The starting design is a helical minibinder of 76 residues, modelled against a Mut7-C RNAse domain-containing protein from Actinomycetes. The structures and binding effects described here, however plausible, are computed rather than measured.

Target sequence: MVEVRAVRRPEPLPDGWPPRFLLDVHLGGLARRMRLVGLDTAYRNDLDDPVLVEVANAGRRLLLTQDRGLLRRRALWRGAFVRGARPDEQLADVLSRFAPPLAPWSRCLSCNGVLVDVPKADVEHALRPGTRRSYDTFTRCPDCGRVYWPGAHRERLDAVVAAAERATGG

Starting design: MKTLAQKAIEYAQSEEDHELADARAVLSRISEIFDYLESKAHEGSDEIEKQIDEYQYAKAQLILLIRRLKREEAAQ

Here is the predicted structure of the unmutated complex.
């Protein structure tokens, strides 16, 4: 299969569907970054190969992996090989191939849940004093309870978002 | 002085014969350290983030090795 080499432009995805992904167990760092930029990214760190294929197919998720043996399975609905040793390189590879629509800071980095705006009062008890004083806008993952806010001293994550937006034209 | 992650990468990439149980033991140890480092990621240290990336790469090499060994065992 030479699909990767033939594509100068983003690889076509099924018409009418937003791209949805399942990442193999060794791609946890990439999964976090894909969630950071708003991609629906399922990730399980404990799945055997046949279960990964079943989960990907049932969920209609593109299976991303660096395991070429997994990609040869005939039962697999859709899969793609991810290039790069480091998560930032891997993210760049995914974005250049699929050009997915981005929605930075819209998904929980830990569990993939869609973040919701919450009143400050609802989360204020869990905030450090500096955060309570400095920020008024919060989101929370309804699935796992994790709280997010802008300017949380995550310069590296902001850089990832900025690079991703430049790579996809925003 | 090499980190445990660097030693694990060299082990996984070596041409020596690998035993599945040994590879699993190395992965378990690397994963414990990785989990600890990830729990510290919110502190924003550049050194912690660099170590996280190194241990993630070590984990990836070991996971891919283990799958290869399992496939070779199944083919016997």
């Amino acid at each position: 299969m030479v699909e990767v080499r033939a594509v100068r432009r983003p690889e076509p995805l099924p018409d009418g569907w937003p791209p949805r992904f399942l990442l193999d167990v060794h791609l946890g760092g990439l999964a976090r970054r894909m969630r950071l930029v708003g991609l629906d990214t399922a990730y399980r760190n404990d799945l055997d190969d046949p279960v990964l294929v079943e989960v990907a197919n049932a969920g209609r998720r593109l299976l991303l992996t660096q395991d070429r043996g997994l990609l040869r399975r005939r039962a697999l609905w859709r899969g793609a090989f991810v290039r790069g040793a480091r998560p930032d390189e891997q993210l760049a590879d995914v974005l250049s191939r699929f050009a997915p629509p981005l929605a930075p800071w819209s998904r929980c980095l830990s569990c993939n849940g869609v973040l919701v705006d919450v009143p400050k009062a609802d989360v204020e008890h869990a905030l450090r004093p500096g955060t309570r004083r400095s920020y008024d806008t919060f989101t929370r993952c309804p699935d796992c309870g994790r709280v997010y806010w802008p300017g949380a001293h995550r310069e590296r994550l902001d850089a990832v978002v900025a690079a991703a937006e430049r790579a996809t034209g925003g | 002085m090499k980190t445990l992650a660097q030693k694990a990468i060299e082990y996984a990439q070596s041409e020596e014969d690998h035993e599945l149980a040994d590879a699993r033991a190395v992965l378990s140890r690397i994963s414990e350290i990785f989990d600890y480092l990830e729990s510290k990621a919110h502190e924003g240290s550049d050194e912690i983030e660099k170590q996280i990336d190194e241990y993630q790469y070590a984990k990836a090499q070991l996971i891919l090795l283990i799958r290869r060994l399992k496939r070779e065992e199944a083919a016997q």

The binder rests on its third helix. Near the end of that helix, Arg67 forms salt bridges with the target's Asp24, Asp49 and Asp67, and Arg71 shares the last two. In the middle, Gln56, Ala60 and Ile63 gather around the target loop bearing Val25 and His26. The binder's Glu49, Tyr57 and Leu64 lie against the target's Arg156, Ala85 and Asp67, respectively. This design is the first running best.

## Trial 1: Lys70→Tyr

Lys70, on the binder's third helix, only grazes the target's Asp48. Tyrosine here is expected to make little difference, and the change is not kept. The ring finds no lasting partner, so the swap probably gives up little and adds little.

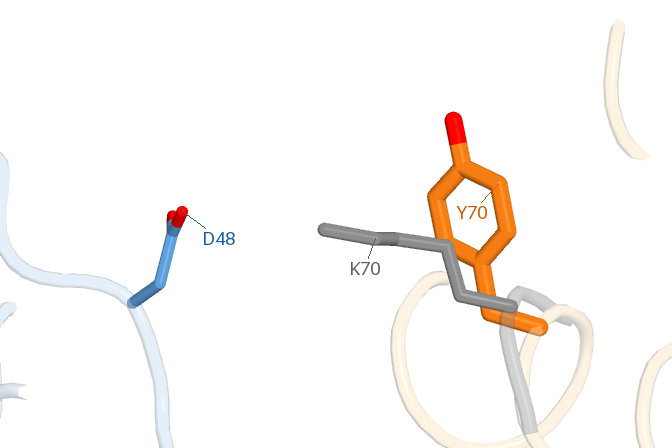
Lys70→Tyr beside the target's Asp48, with the old side chain gray, the new one orange and target residues blue. Only one of the repeated predictions is pictured each time, with dashes for its possible hydrogen bonds; the text goes by what most predictions agree on, which may be fewer bonds.

## Trial 2: Ser45→Tyr

Ser45 sits in a binder loop with no stable target contact. Tyrosine is expected neither to help nor to hurt, so serine stays. Despite its longer reach, the new side chain also fails to settle on the target.

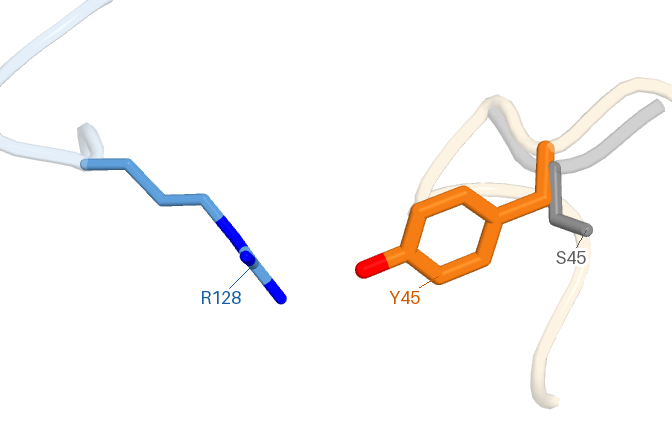
Ser45→Tyr with the target's Arg128, the old binder superimposed on the new pose.

## Trial 3: Ala60→Phe + Ile63→Thr

On the third helix, Ala60 touches the target's His26, and Ile63 covers both Val25 and His26. Together the changes are expected to hurt, and both are dropped.

Phe60 meets the target's His26 and Gln66, while Thr63 meets its Val25 and Leu47. The binder's Gln56 gains a hydrogen bond to the target's Val25 backbone, but Tyr57 leaves the target's Ala85. Small, polar threonine may cover this patch poorly, or phenylalanine may crowd it; the trial cannot separate the two.

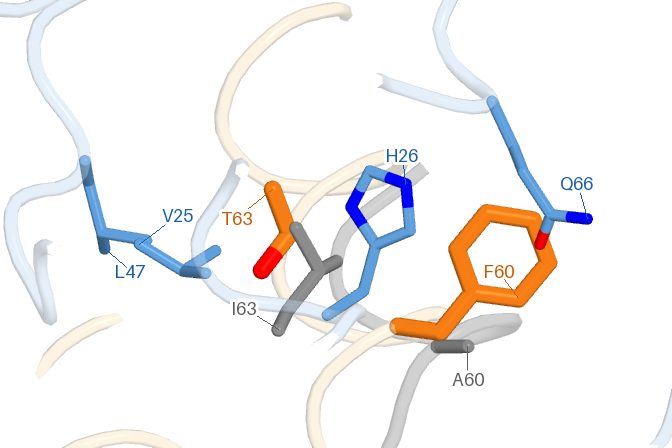
Ala60→Phe + Ile63→Thr among the target's Val25, His26, Leu47 and Gln66.

## Trial 4: Glu49→Trp

Glu49, early in the third helix, leans on the target's Arg156. With tryptophan, predicted binding is about the same, and glutamate remains. The indole rests on the same arginine, perhaps trading one acceptable partner for another.

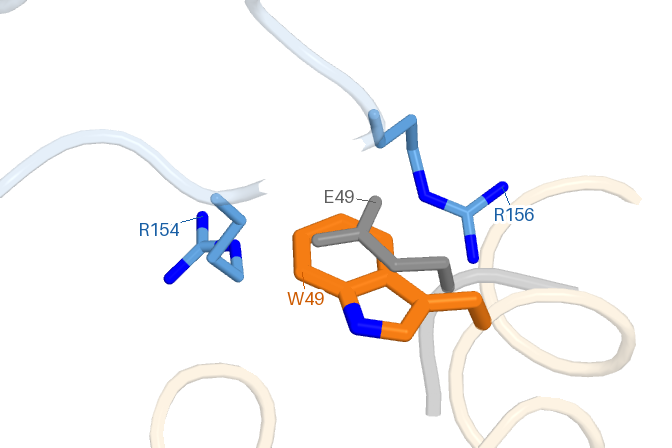
Glu49→Trp near the target's Arg154 and Arg156.

## Trial 5: Tyr57→Lys

The binder's Tyr57 lies against the target's Ala85. Lysine is expected to hurt and is not adopted. It holds no steady contact, although elsewhere the binder's Glu38 gains a salt bridge to the target's Arg32. Its positive charge may be unwelcome on this arginine-rich surface.

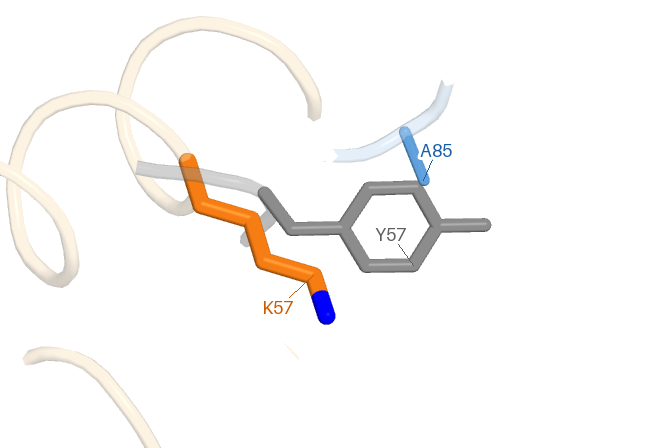
Tyr57→Lys beside the target's Ala85.

## Trial 6: Gln56→Leu + Arg67→Tyr

The binder's Gln56 hydrogen-bonds to the backbone of the target's His26, while Arg67 pairs with the target's Asp24, Asp49 and Asp67. Replacing both is expected to hurt greatly, and the running best stands. The variant cannot be placed reliably on the target. Leucine's side chain cannot hydrogen-bond and tyrosine has no positive charge, so either change could be responsible.

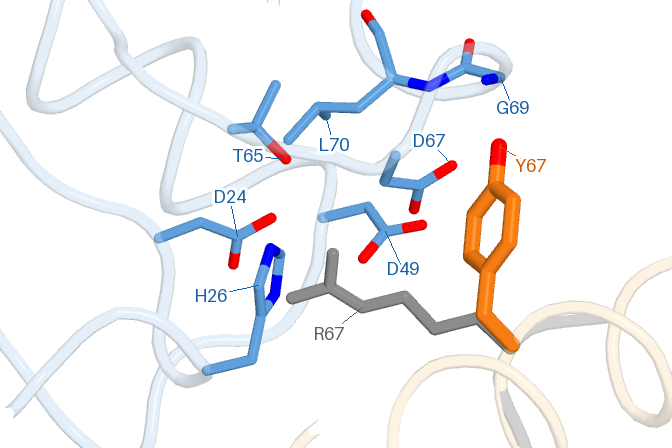
Arg67→Tyr overlaid on the earlier design's pose, with target residues including Asp24, Asp49 and Asp67.

## Trial 7: Arg67→Leu

Here the binder's Arg67, partner to the target's aspartate cluster, changes alone. Leucine is expected to hurt severely and is discarded. Again no dependable pose emerges. A hydrocarbon side chain probably leaves the clustered negative charges uncompensated, removing an anchor for the helix.

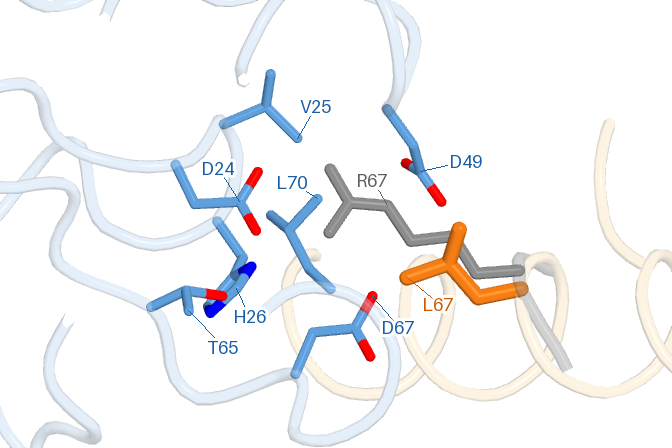
Arg67→Leu overlaid on the earlier design's pose, with target residues including Asp24, Asp49 and Asp67.

## Trial 8: Ala41→Trp

Ala41, in a binder loop, makes no consistent target contact. Tryptophan leaves expected binding essentially unchanged and is not carried forward. It nestles against the target's Leu109, Arg146 and Tyr148, and the binder's Glu38 pairs with the target's Arg32. These contacts bring no evident gain, perhaps because accommodating the ring has a cost.

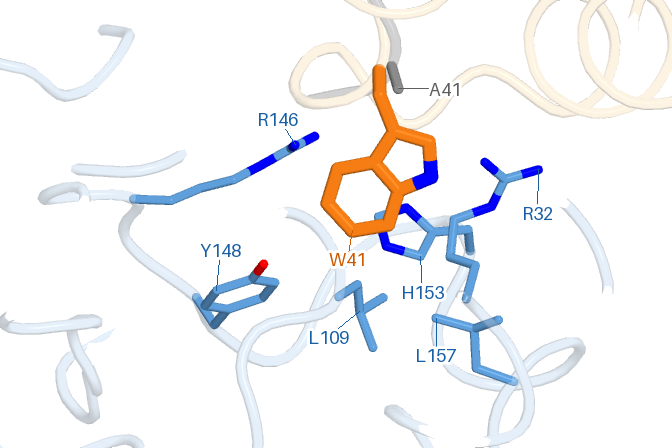
Ala41→Trp with target residues including Leu109, Arg146 and Tyr148, the old binder superimposed on the new pose.

## Trial 9: Lys50→Glu

Lys50, on the third helix, has no regular partner on the target. Reversing its charge is expected to help, and this variant becomes the running best. Glu50 has no steady contact either, so direct contacts do not explain the result. Longer-range attraction to basic target residues such as Arg156 is one possibility.

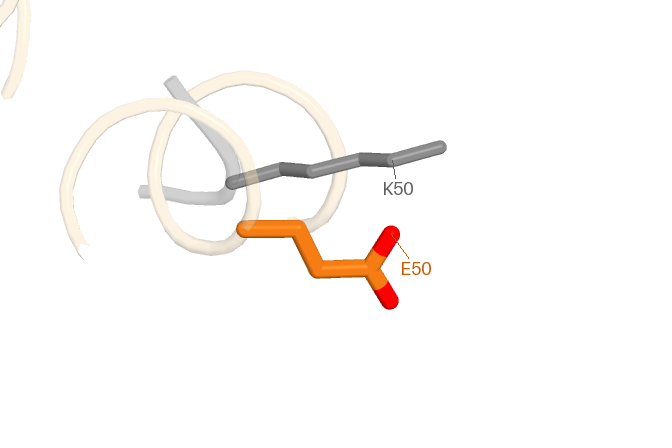
Lys50→Glu, with no target residue near enough to draw.

## Trial 10: Ala41→Phe

In the running best, the binder's Ala41 just brushes the target's His153. Phenylalanine is expected to hurt greatly, so alanine stays.

The ring contacts the target's Arg32, Leu109 and Leu157, and the binder shifts. Its Glu38 pairs with the target's Arg32, and its Gln56 meets the target's Gly28. Bulk alone is a poor explanation, since tryptophan is tolerated in the starting design. The shifted pose may fit less well, but the contacts do not show why.

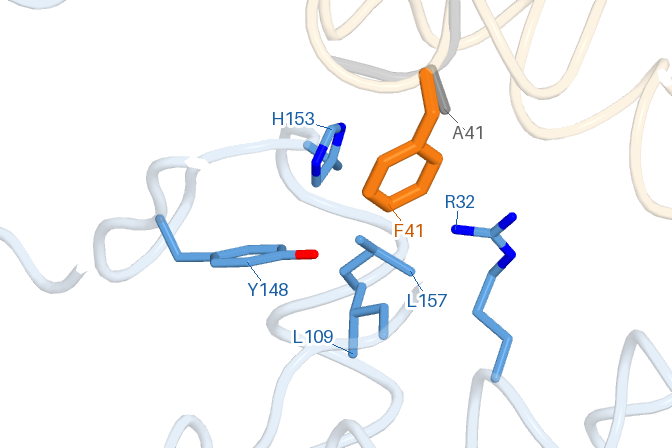
Ala41→Phe with target residues including Arg32, Leu109 and Leu157, the old binder superimposed on the new pose.

## Trial 11: Tyr57→Glu

The binder's Tyr57 still rests on the target's Ala85. Glutamate is expected to have little net effect, and tyrosine is retained.

Glu57 finds no stable partner, and the pose moves. The binder's Ala60 and Ile63 leave the target's His26, and its Asp53 leaves Pro87, while its Glu38 engages the target's Arg32 and Ser110. Both glutamate and lysine forfeit the ring's contact, so their different outcomes may reflect charge, although the designs also differ at position 50.

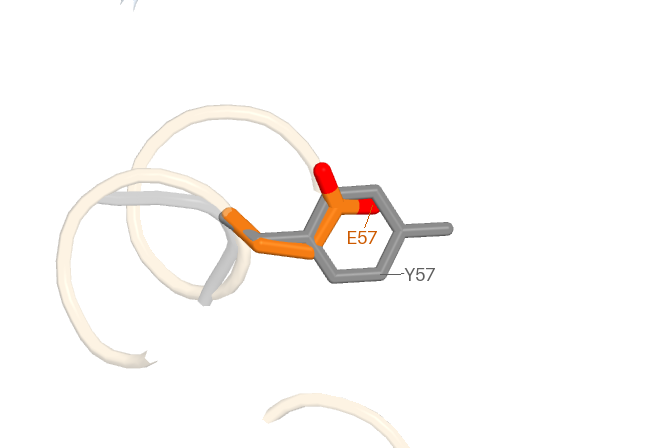
Tyr57→Glu, the old binder superimposed on the new pose, with no target residue near enough to draw.

## Trial 12: Ile63→Phe

Ile63, on the third helix, covers the target's Val25 and His26. Phenylalanine is expected to help, and it joins Glu50 in the running best.

The ring keeps both partners and reaches the target's Asn45. As the pose shifts, the binder's Glu38 hydrogen-bonds to the target's Ser110, and its Glu43 forms a salt bridge with Arg128. The binder's Asp53, Tyr57 and Leu64 part from the target's Pro87, Ala85 and Gln66, respectively. A broad aromatic face probably covers this patch better, though the repositioning may contribute.

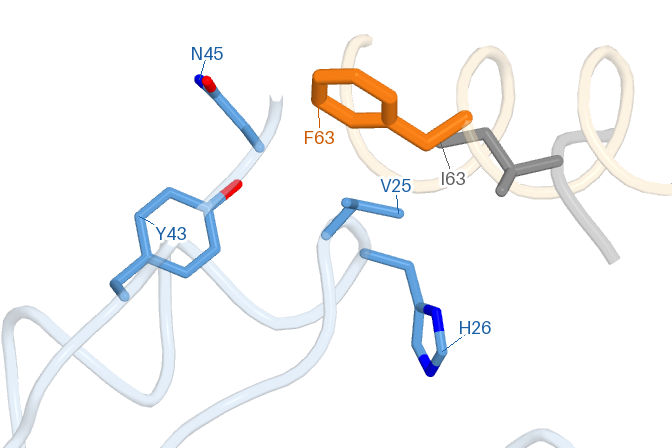
Ile63→Phe among the target's Val25, His26, Tyr43 and Asn45.

## Trial 13: Asp46→Glu + Arg67→Lys

Asp46, at the start of the third helix, makes a backbone-to-backbone hydrogen bond with the target's His153. It also bonds to the backbone of the target's Glu155 and Arg156, despite lying against the like-charged Glu155. The binder's Arg67 holds the aspartate cluster. Although both changes preserve charge, together they are expected to hurt greatly, and neither is kept.

Glu46 merely skims the target's Arg156, and Lys67 pairs only with its Asp49. Geometry probably matters: glutamate may overshoot the backbone, and lysine lacks arginine's broad guanidinium group. Neither effect is isolated here.

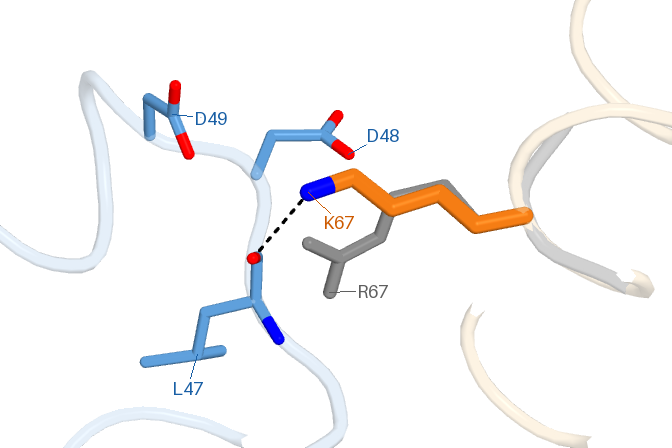
Arg67→Lys with the target's Leu47, Asp48 and Asp49, the old binder superimposed on the new pose.

## Trial 14: Lys70→His

The binder's Lys70 now forms a salt bridge with the target's Asp48. Histidine is expected to hurt and is set aside. Shorter and mostly neutral, it keeps no firm contact, and the binder's Glu43 stops resting against the target's Arg128. The earlier tolerance of tyrosine suggests that lysine matters only once the pose allows its salt bridge.

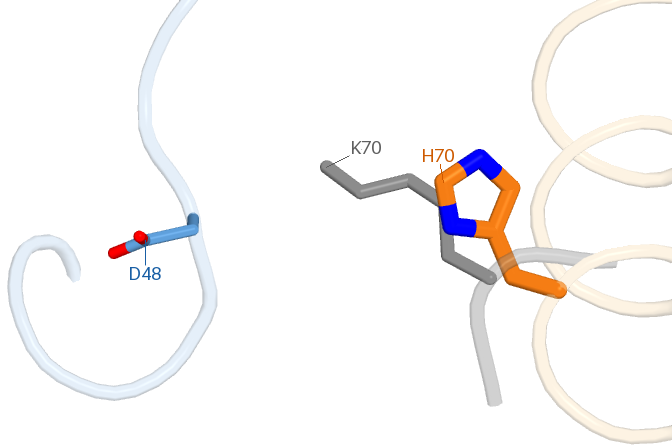
Lys70→His beside the target's Asp48.

## Trial 15: Arg67→Asn

The binder's Arg67 still bridges the target's Asp24, Asp49 and Asp67. Asparagine is expected to hurt severely, so arginine remains. Asn67 makes no lasting contact, suggesting that polarity cannot substitute for reach and positive charge.

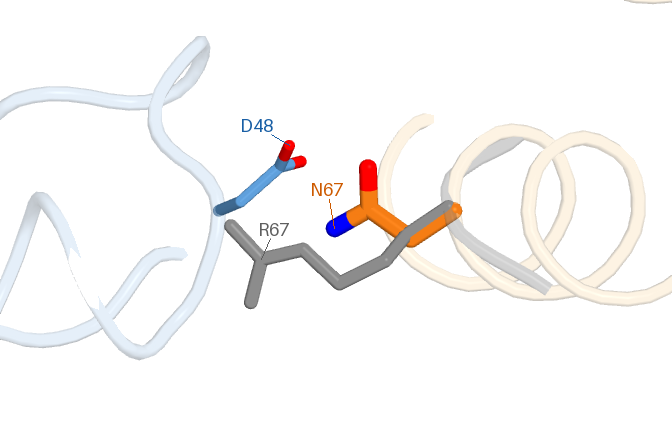
Arg67→Asn with the target's Asp48, the old binder superimposed on the new pose.

## Trial 16: Ser39→Asp + Gln56→Thr

Ser39, on the second helix, lightly touches the target's Arg146. The binder's Gln56 now lies over the target's Gly28 and Gly29 and hydrogen-bonds to the Gly28 backbone. The pair of changes is expected to hurt and is dropped.

Asp39 gains a salt bridge to the target's Arg146, while Thr56 stays on the glycines without the hydrogen bond. Threonine may be too short to make that bond, though the loss cannot be assigned to either change alone.

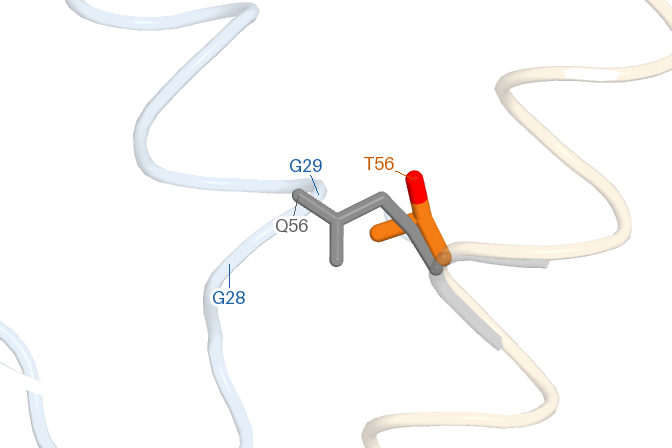
Gln56→Thr beside the target's Gly28 and Gly29.

## Trial 17: Glu19→Ser + His42→Gly

Both positions lie in binder loops: Glu19 has no steady target contact, and His42 rests on the target's Trp149. The combination is expected to help, and both changes enter the running best.

Ser19 remains without a partner. Gly42 makes a backbone-to-backbone hydrogen bond with the target's Trp149, and the binder's Glu43 makes another with the target's Gly151 while ceasing to lean on Arg128. Glycine's flexibility may let the two backbones align, but a contribution from Ser19 cannot be excluded.

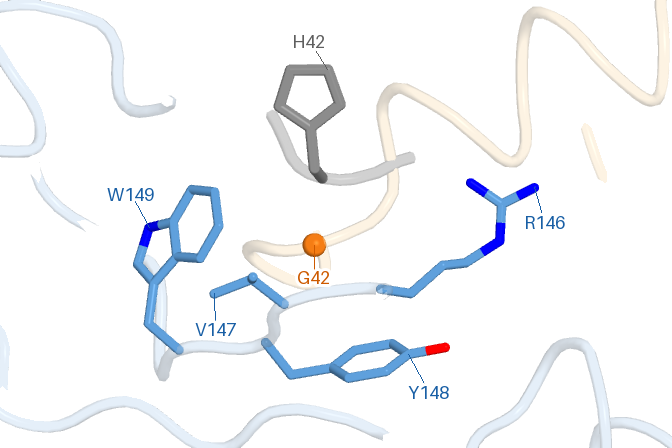
His42→Gly beside the target's Arg146, Val147, Tyr148 and Trp149.

## The final design and what the predictions favor

The overall best carries Glu19→Ser + His42→Gly + Lys50→Glu + Ile63→Phe. Together these changes are expected to help greatly relative to the start, and the interface is modelled with confidence.

Final design: MKTLAQKAIEYAQSEEDHSLADARAVLSRISEIFDYLESKAGEGSDEIEEQIDEYQYAKAQLFLLIRRLKREEAAQ

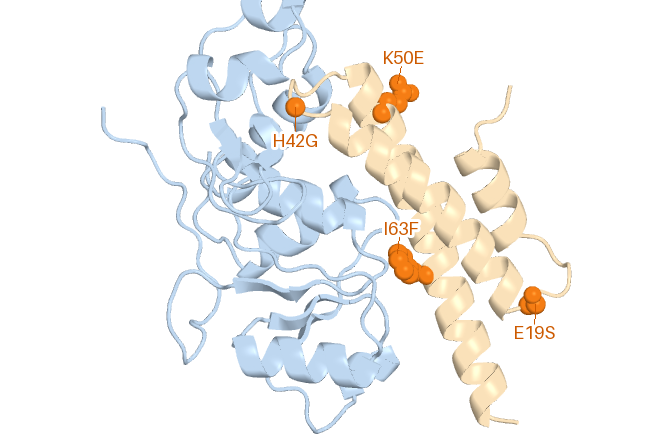
The final complex, with the target pale blue, the binder pale orange and side chains that differ from the start as orange spheres.

Above all, the predictions favor arginine at binder position 67, facing the target's Asp24, Asp49 and Asp67. Every variant without it is expected to bind far worse. The binder's Arg71 shares that acidic patch, and lysine is favored at position 70 once it can reach the target's Asp48.

In the middle of the helix, they favor an aromatic ring at position 63, against the target's Val25 and Asn45. The binder's small Ala60 and backbone-bonding Gln56 also appear worth keeping, though the evidence comes from paired changes.

Toward the other end, the modelled interface pairs binder acids with target arginines. The binder's Glu38 and Glu49 bridge to the target's Arg32, Asp53 bridges to its Arg33 and Arg156, and Glu50 now lies against Arg156. The binder's short Asp46 and its Gly42–Glu43 loop hydrogen-bond to the target's backbone.

The predictions argue against lysine at binder positions 50 and 57, against phenylalanine at 41, and against assuming that a charge-preserving swap is safe. Large rings at positions 41, 45, 49 and 70 bring no expected gain. What they favor is a binder that is basic at one end of its interface and acidic at the other, with close packing between.